User: Here is my target, an ATP/GTP-binding protein from Actinomadura, or possibly one domain of it: MGLTDNEAVDAVNGPGGNAPPAQAPPTTLQLVDEALTTKGFPVPVVHTAPNGKTYVRVRTALWVDNFDVVQTEPVSAGDQTVQATAKPVSVRWNMGEDEFTCKSAGSKDGKSCNYTYKQSSARQPGGKYQITATITWNITWTCEGDDCDNAGGDLGERPISSGPTPLVVSEIQTNTGQ
And here is my starting minibinder, 74 residues long: NLLALLLAAKNYDNYEDYSHFFEALQQLFQARKKEMKKKKGGKLSKEEEEELLDAQYEAMEEFQDAMWELMAQQ

Modelled complex:
Amino acid sequence: MGLTDNEAVDAVNGPGGNAPPAQAPPTTLQLVDEALTTKGFPVPVVHTAPNGKTYVRVRTALWVDNFDVVQTEPVSAGDQTVQATAKPVSVRWNMGEDEFTCKSAGSKDGKSCNYTYKQSSARQPGGKYQITATITWNITWTCEGDDCDNAGGDLGERPISSGPTPLVVSEIQTNTGQ
Amino acid sequence: NLLALLLAAKNYDNYEDYSHFFEALQQLFQARKKEMKKKKGGKLSKEEEEELLDAQYEAMEEFQDAMWELMAQQ
Repeated sequence: MGLTDNEAVDAVNGPGGNAPPAQAPPTTLQLVDEALTTKGFPVPVVHTAPNGKTYVRVRTALWVDNFDVVQTEPVSAGDQTVQATAKPVSVRWNMGEDEFTCKSAGSKDGKSCNYTYKQSSARQPGGKYQITATITWNITWTCEGDDCDNAGGDLGERPISSGPTPLVVSEIQTNTGQ
Repeated sequence: NLLALLLAAKNYDNYEDYSHFFEALQQLFQARKKEMKKKKGGKLSKEEEEELLDAQYEAMEEFQDAMWELMAQQ
């Protein structure tokens, strides 16, 4: 056993070892990462029009919720205060049969983001495609104070994906059923 | 007729869920196909069936354009 737990601790600690050791101050980027982690990013929510069912050769409007600026609260440690800002830049859509990118949140009217299916969903599991959308944010940050390693910077892109949204894609029936 | 579908869409509160209007349009075209078959002795030519299908897609696209204009005012 550590026969001299207090003595071993005392011997290791050296002079002034009564208080716990001070932690090294965080770097500016560590503080920025803390701010982003505390804020969190929203999960995109997929929408279509028509909702739940569409047709091959027919345009389907696409849009997402949560295509918004994400800004952290200011976070301070020592003489530095950081704040990060993430601006949404694009949405990557996986429609099952194809993937593509829209440069906007989309809209109910389909003018900024839409898709036209080529194949029905009949051969998909459950007779449905599973749609996902991935918002990409571009993250920048600022720092104020004498302890800042830098006054600001660019952390690049952060993609966040939705869960799957089912969509039935039908064909127009031309068969009379004889 | 397209005017009747546009008037119905204009009064529809949930514009996102308009797939049932496409189903109604499909039923109208199936009824039209049955009437054409009766006039022609029970058969349509391949060209006639393709023309009817193309007309159905045109009507669906015109309805979609009208819906998109209504939704743009939201």
Where do they meet?

Model: The binder's second and third helices lie across the target's strand residues K53 and Y55 and its loops around P50, R57, D109 and I172. Every structure and binding effect here is computed, not measured.

User: The first round swaps the binder's Y57, which rests against the target's R57 and I172. Does Y57L bind better than the starting design?

Model: No, they're predicted to be on par, so the start remains the running best. Leucine keeps both contacts, suggesting the ring is dispensable at this stage.

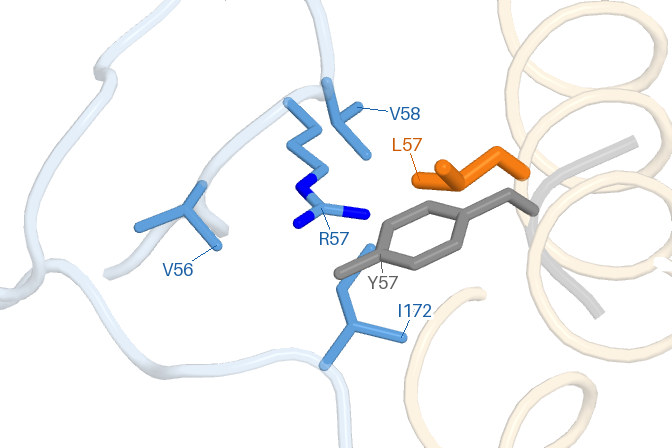
Y57L near the target's R57 and I172, with the old side chain gray, the new one orange and target residues blue. Here and below, any dashes link polar atoms that lie close in one sampled model; a bond that most other predictions lack is treated as absent in the text.

User: Loop residue E16 touches the target's W63, pairs with K108 and makes a backbone hydrogen bond to N51. Is E16D worth synthesizing for tighter binding?

Model: Probably not; predicted binding is unchanged. The shorter aspartate keeps only the backbone bond, so the other contacts seem expendable.

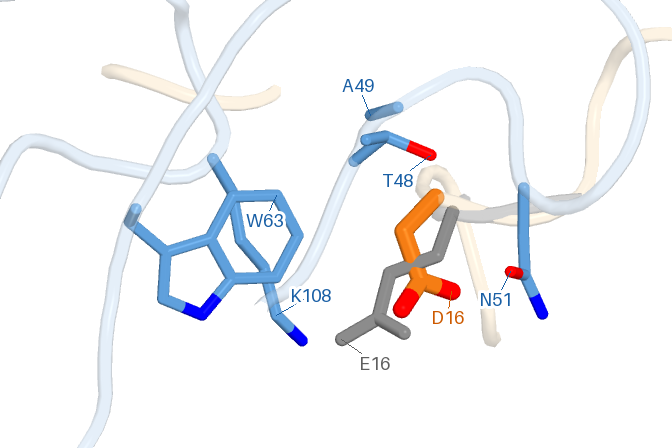
E16D with the target's N51, W63 and K108.

User: E23, in helix 2, forms a salt bridge with the target's K53. True or false: E23D weakens binding.

Model: False, it's predicted to strengthen it, and joins the running best. Aspartate keeps the bridge and adds a hydrogen bond to the target's Y55, perhaps because its shorter reach suits both partners. The binder's D54 and Y57 also gain contacts.

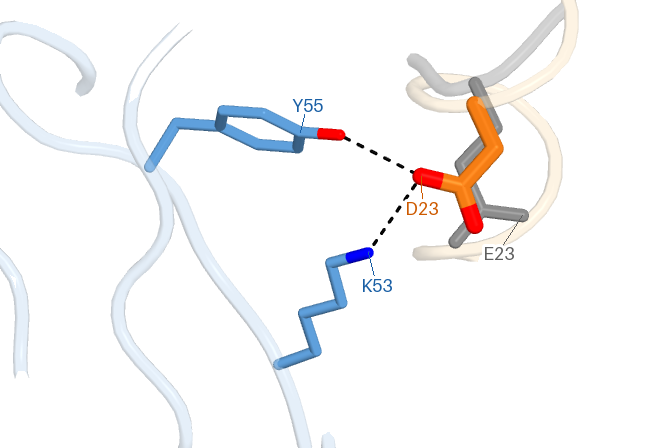
E23D with the target's K53 and Y55.

User: Q74, at the binder's tail, has no lasting target contact. Does Q74A beat the running best?

Model: No, the predictions put them level. Alanine stays clear of the target too, so the swap is set aside.

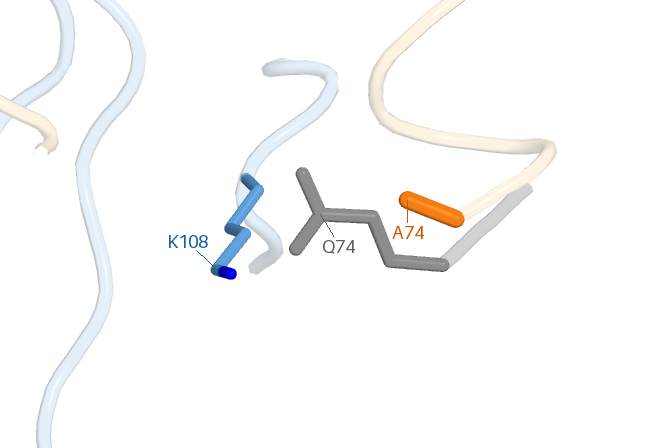
Q74A with the target's K108.

User: W68, in helix 3, lies against the target's R59, T60, A61, D109 and G110. Is W68F worth making?

Model: No, it's expected to bind worse. Phenylalanine loses T60 and G110, probably because its smaller ring cannot span this patch.

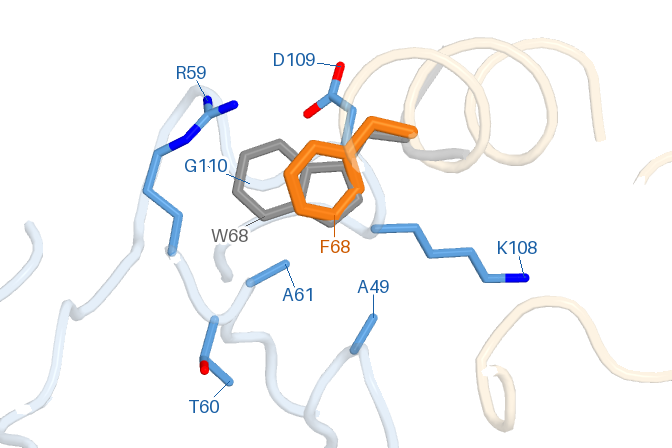
W68F with the target's R59, T60, A61, D109 and G110.

User: L53, in helix 3, contacts the target's I172 and T174, while Q74 is free. True or false: L53K with Q74I weakens binding.

Model: False; predicted binding barely shifts, and neither is kept. The lysine only grazes the target's R57 and the isoleucine makes no steady contact, so leucine's packing appears nonessential.

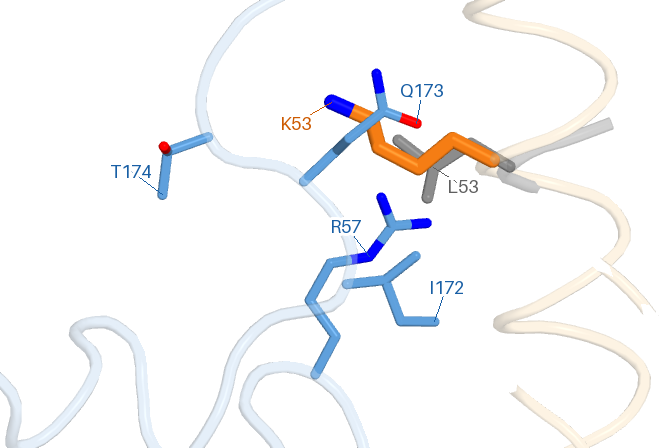
L53K with the target's R57, I172 and T174.

User: D54, in helix 3, makes a salt bridge with the target's R57. Is D54N an improvement?

Model: No, it's modelled as comparable, and D54 stays. Asparagine hydrogen-bonds to the same arginine, which may substitute for the charge pairing.

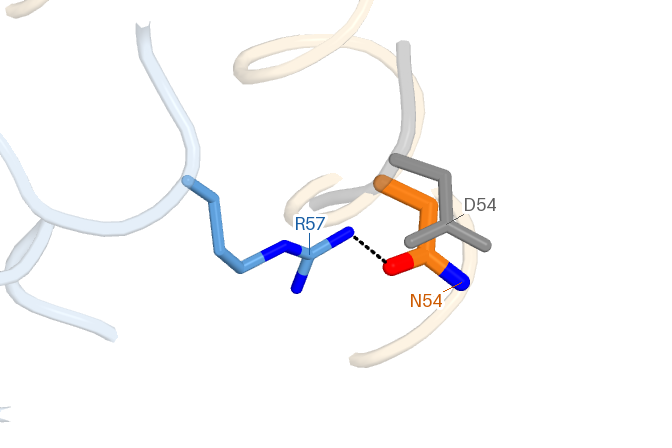
D54N with the target's R57.

User: F29, in helix 2, has no steady hold on the target. Is F29Y worth synthesizing?

Model: Likely yes; it's predicted to bind better and is carried forward. Tyrosine settles against the target's I172 and T174, while the binder's Q30 and K33 gain backbone hydrogen bonds to that loop. The hydroxyl may suit this partly polar surface.

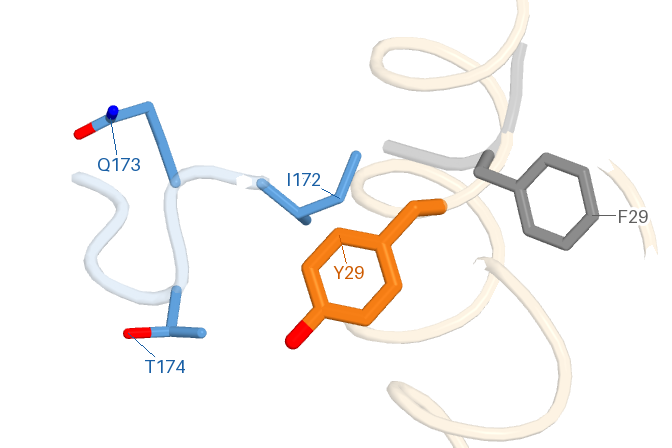
F29Y with the target's I172, Q173 and T174.

User: K33 hydrogen-bonds to the target's T174 backbone. Y57 touches the target's V56, R57 and I172, bonding to I172's backbone. True or false: K33V with Y57R weakens binding.

Model: True, the prediction is weaker, so both are dropped. Valine touches T174 and arginine touches the target's R57 and I172, but both hydrogen bonds vanish. Adjacent arginines may also repel, though the blame can't be divided between the swaps.

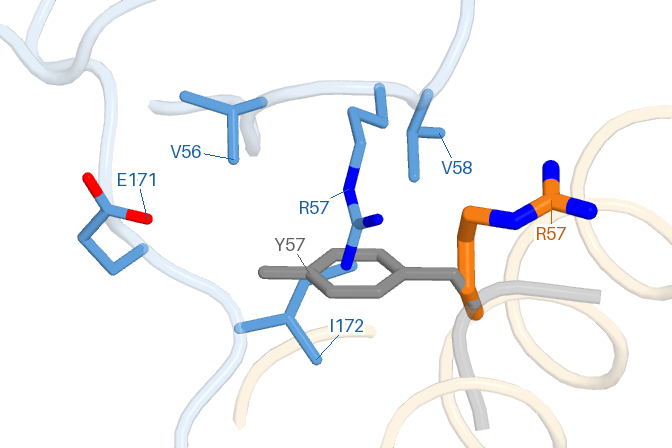
Y57R with the target's V56, R57 and I172.

User: W68 now contacts the target's R59, A61, D109, G110 and N114. Does W68F improve on this running best?

Model: No, it's again predicted to be a poorer binder. This time N114 is lost, supporting the idea that the patch needs tryptophan's breadth.

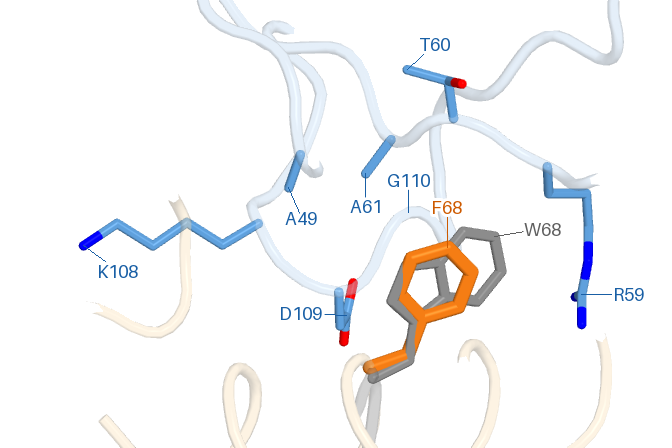
W68F with the target's R59, A61, D109 and G110.

User: F22, in helix 2, nestles against the target's P50, Y55 and V58, while K34 has no stable contact. Is F22E with K34Q worth making?

Model: No, predicted binding is far worse. Glutamate reaches the target's K53 and Y55 but leaves P50 and V58, and the binder's D23 loses its salt bridge. Glutamine stays unengaged. Charge on a hydrophobic patch is the likelier cause, though neither swap is tested alone.

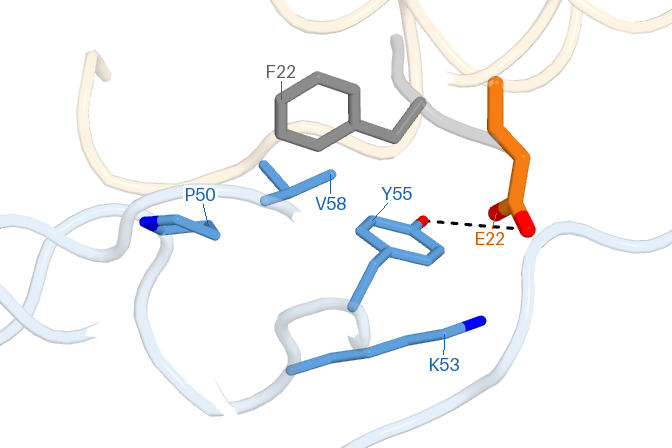
F22E with the target's P50, K53, Y55 and V58.

User: Q30 hydrogen-bonds to the target's Q173 backbone, and A72, in helix 3, touches its D109. True or false: Q30R with A72V weakens binding.

Model: True, it's predicted to be far weaker and is discarded. The binder has no reliable placement, so contacts can't explain the loss or single out either swap.

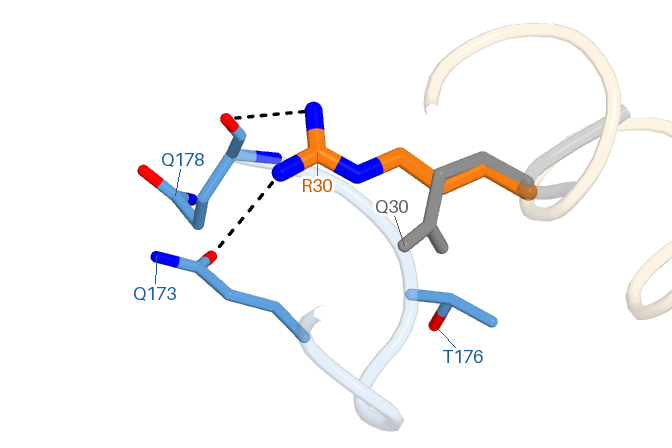
Q30R with the target's Q173, T176 and Q178.

User: Q56, in helix 3, leans on the target's I172. Does Q56G beat the running best?

Model: Yes, it's predicted to bind far better and takes over. Glycine hardly reaches I172, but the binder's Q26 gains contact with the target's Y55 and a hydrogen bond to I172's backbone. Glycine usually destabilizes helices, yet removing bulk here may let the target's loop sit more snugly.

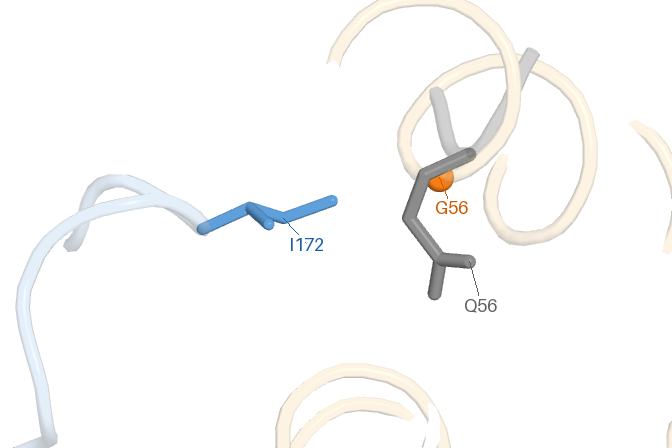
Q56G with the target's I172.

User: Loop residue Y15 has no lasting contact, and A72 now just brushes the target's D109 and K111. Is Y15L with A72L worth synthesizing?

Model: Probably not; computed binding looks unchanged, so neither is kept. L15 stays free, and L72 rests on D109 without evident benefit.

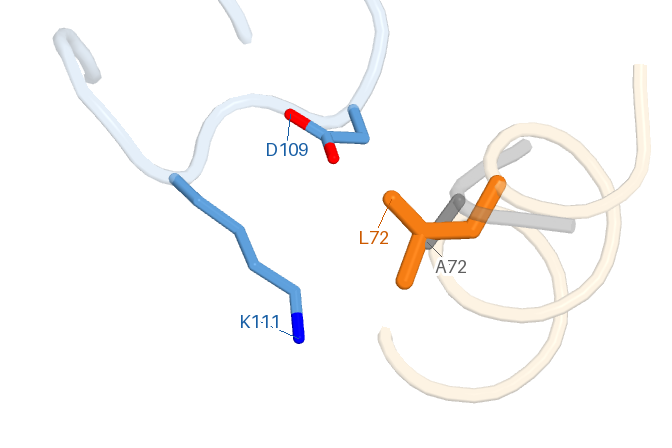
A72L with the target's D109 and K111.

User: Y18, in helix 2, covers the target's A49 and P50. True or false: Y18F weakens binding.

Model: True, it's predicted to weaken it, so tyrosine stays. Phenylalanine keeps both contacts, and they don't reveal why the hydroxyl matters.

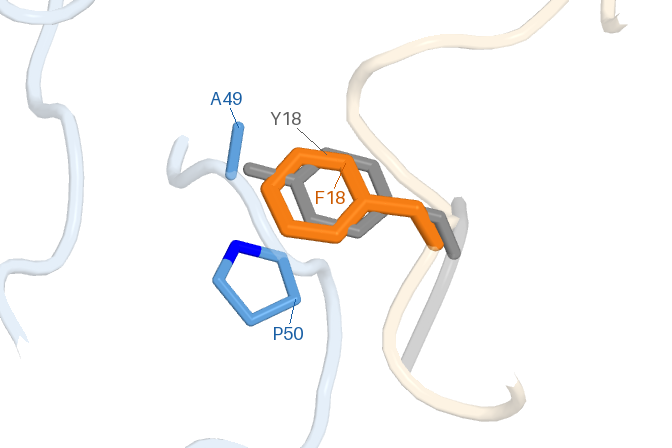
Y18F with the target's A49 and P50.

User: Q26, in helix 2, touches the target's Y55 and I172 and bonds to the backbone of I172 and T174. M71, in helix 3, touches its K108 and D109. Is Q26E with M71I better?

Model: Yes, the pair is predicted to bind better and is adopted. Glutamate keeps touching I172 and hydrogen-bonds to Y55 and Q173's backbone. Isoleucine keeps methionine's partners, and the binder's E16 gains a salt bridge with K108. Either swap could be responsible.

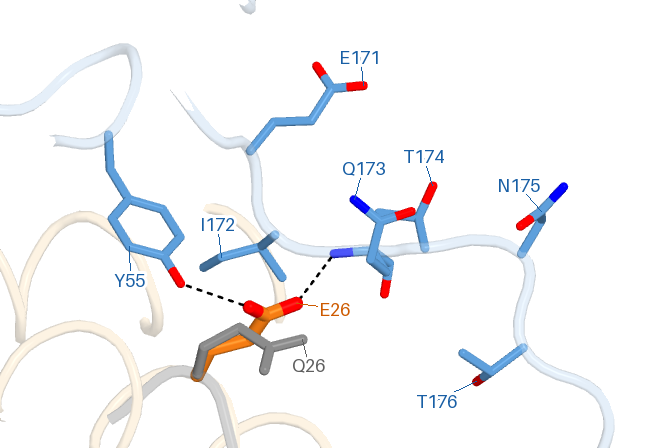
Q26E with the target's Y55, I172 and Q173.

User: Given E26's contacts with the target's Y55, I172 and Q173, is reverting with E26Q worthwhile?

Model: Probably not; predicted binding is about the same, and E26 stays. Glutamine touches Y55 and I172 and bonds to I172's backbone. The charge thus seems optional, pointing to M71I for the previous gain, perhaps through firmer packing by a less flexible side chain.

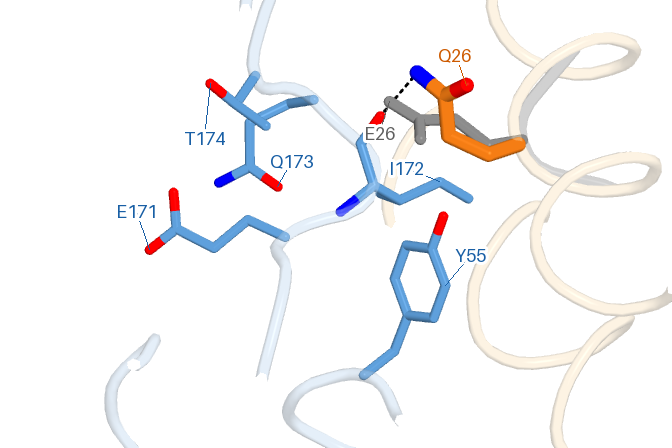
E26Q with the target's Y55, I172 and Q173.

User: Which design comes out best overall?

Model: The one carrying E23D, Q26E, F29Y, Q56G and M71I. It has a confidently modelled interface and is predicted to bind far better than the start: NLLALLLAAKNYDNYEDYSHFFDALEQLYQARKKEMKKKKGGKLSKEEEEELLDAGYEAMEEFQDAMWELIAQQ

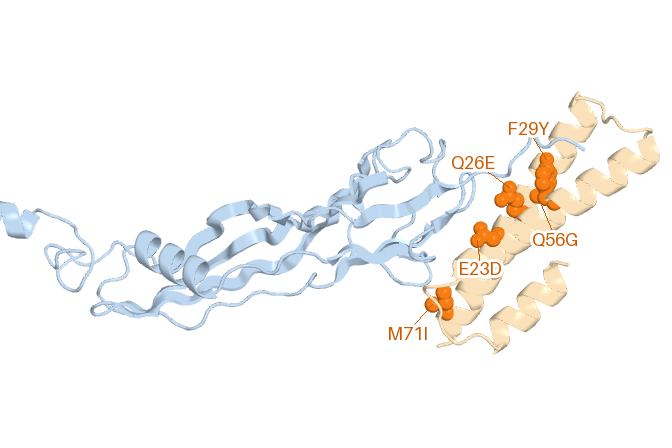
The whole final complex, with the target pale blue, the binder pale orange and side chains that differ from the start as orange spheres.

User: What does this target want from a binder?

Model: The predictions favor aromatic anchors: tryptophan at binder position 68 between the target's R59 and D109, tyrosine at 18 over A49 and P50, and probably phenylalanine at 22 against P50, Y55 and V58. They favor aspartate at 23 for the target's K53 and Y55, and apparently isoleucine at 71 beside K108 and D109.

Around the target's I172 loop, they favor tyrosine at 29 and glycine at 56, with glutamate or glutamine at 26 for hydrogen bonding. Binder positions 15, 16, 53, 54 and 74 tolerate the swaps tried.

They argue against shrinking W68 or removing Y18's hydroxyl. From paired swaps, and so less certainly, they also warn against charge at 22, K33V with Y57R, and Q30R with A72V.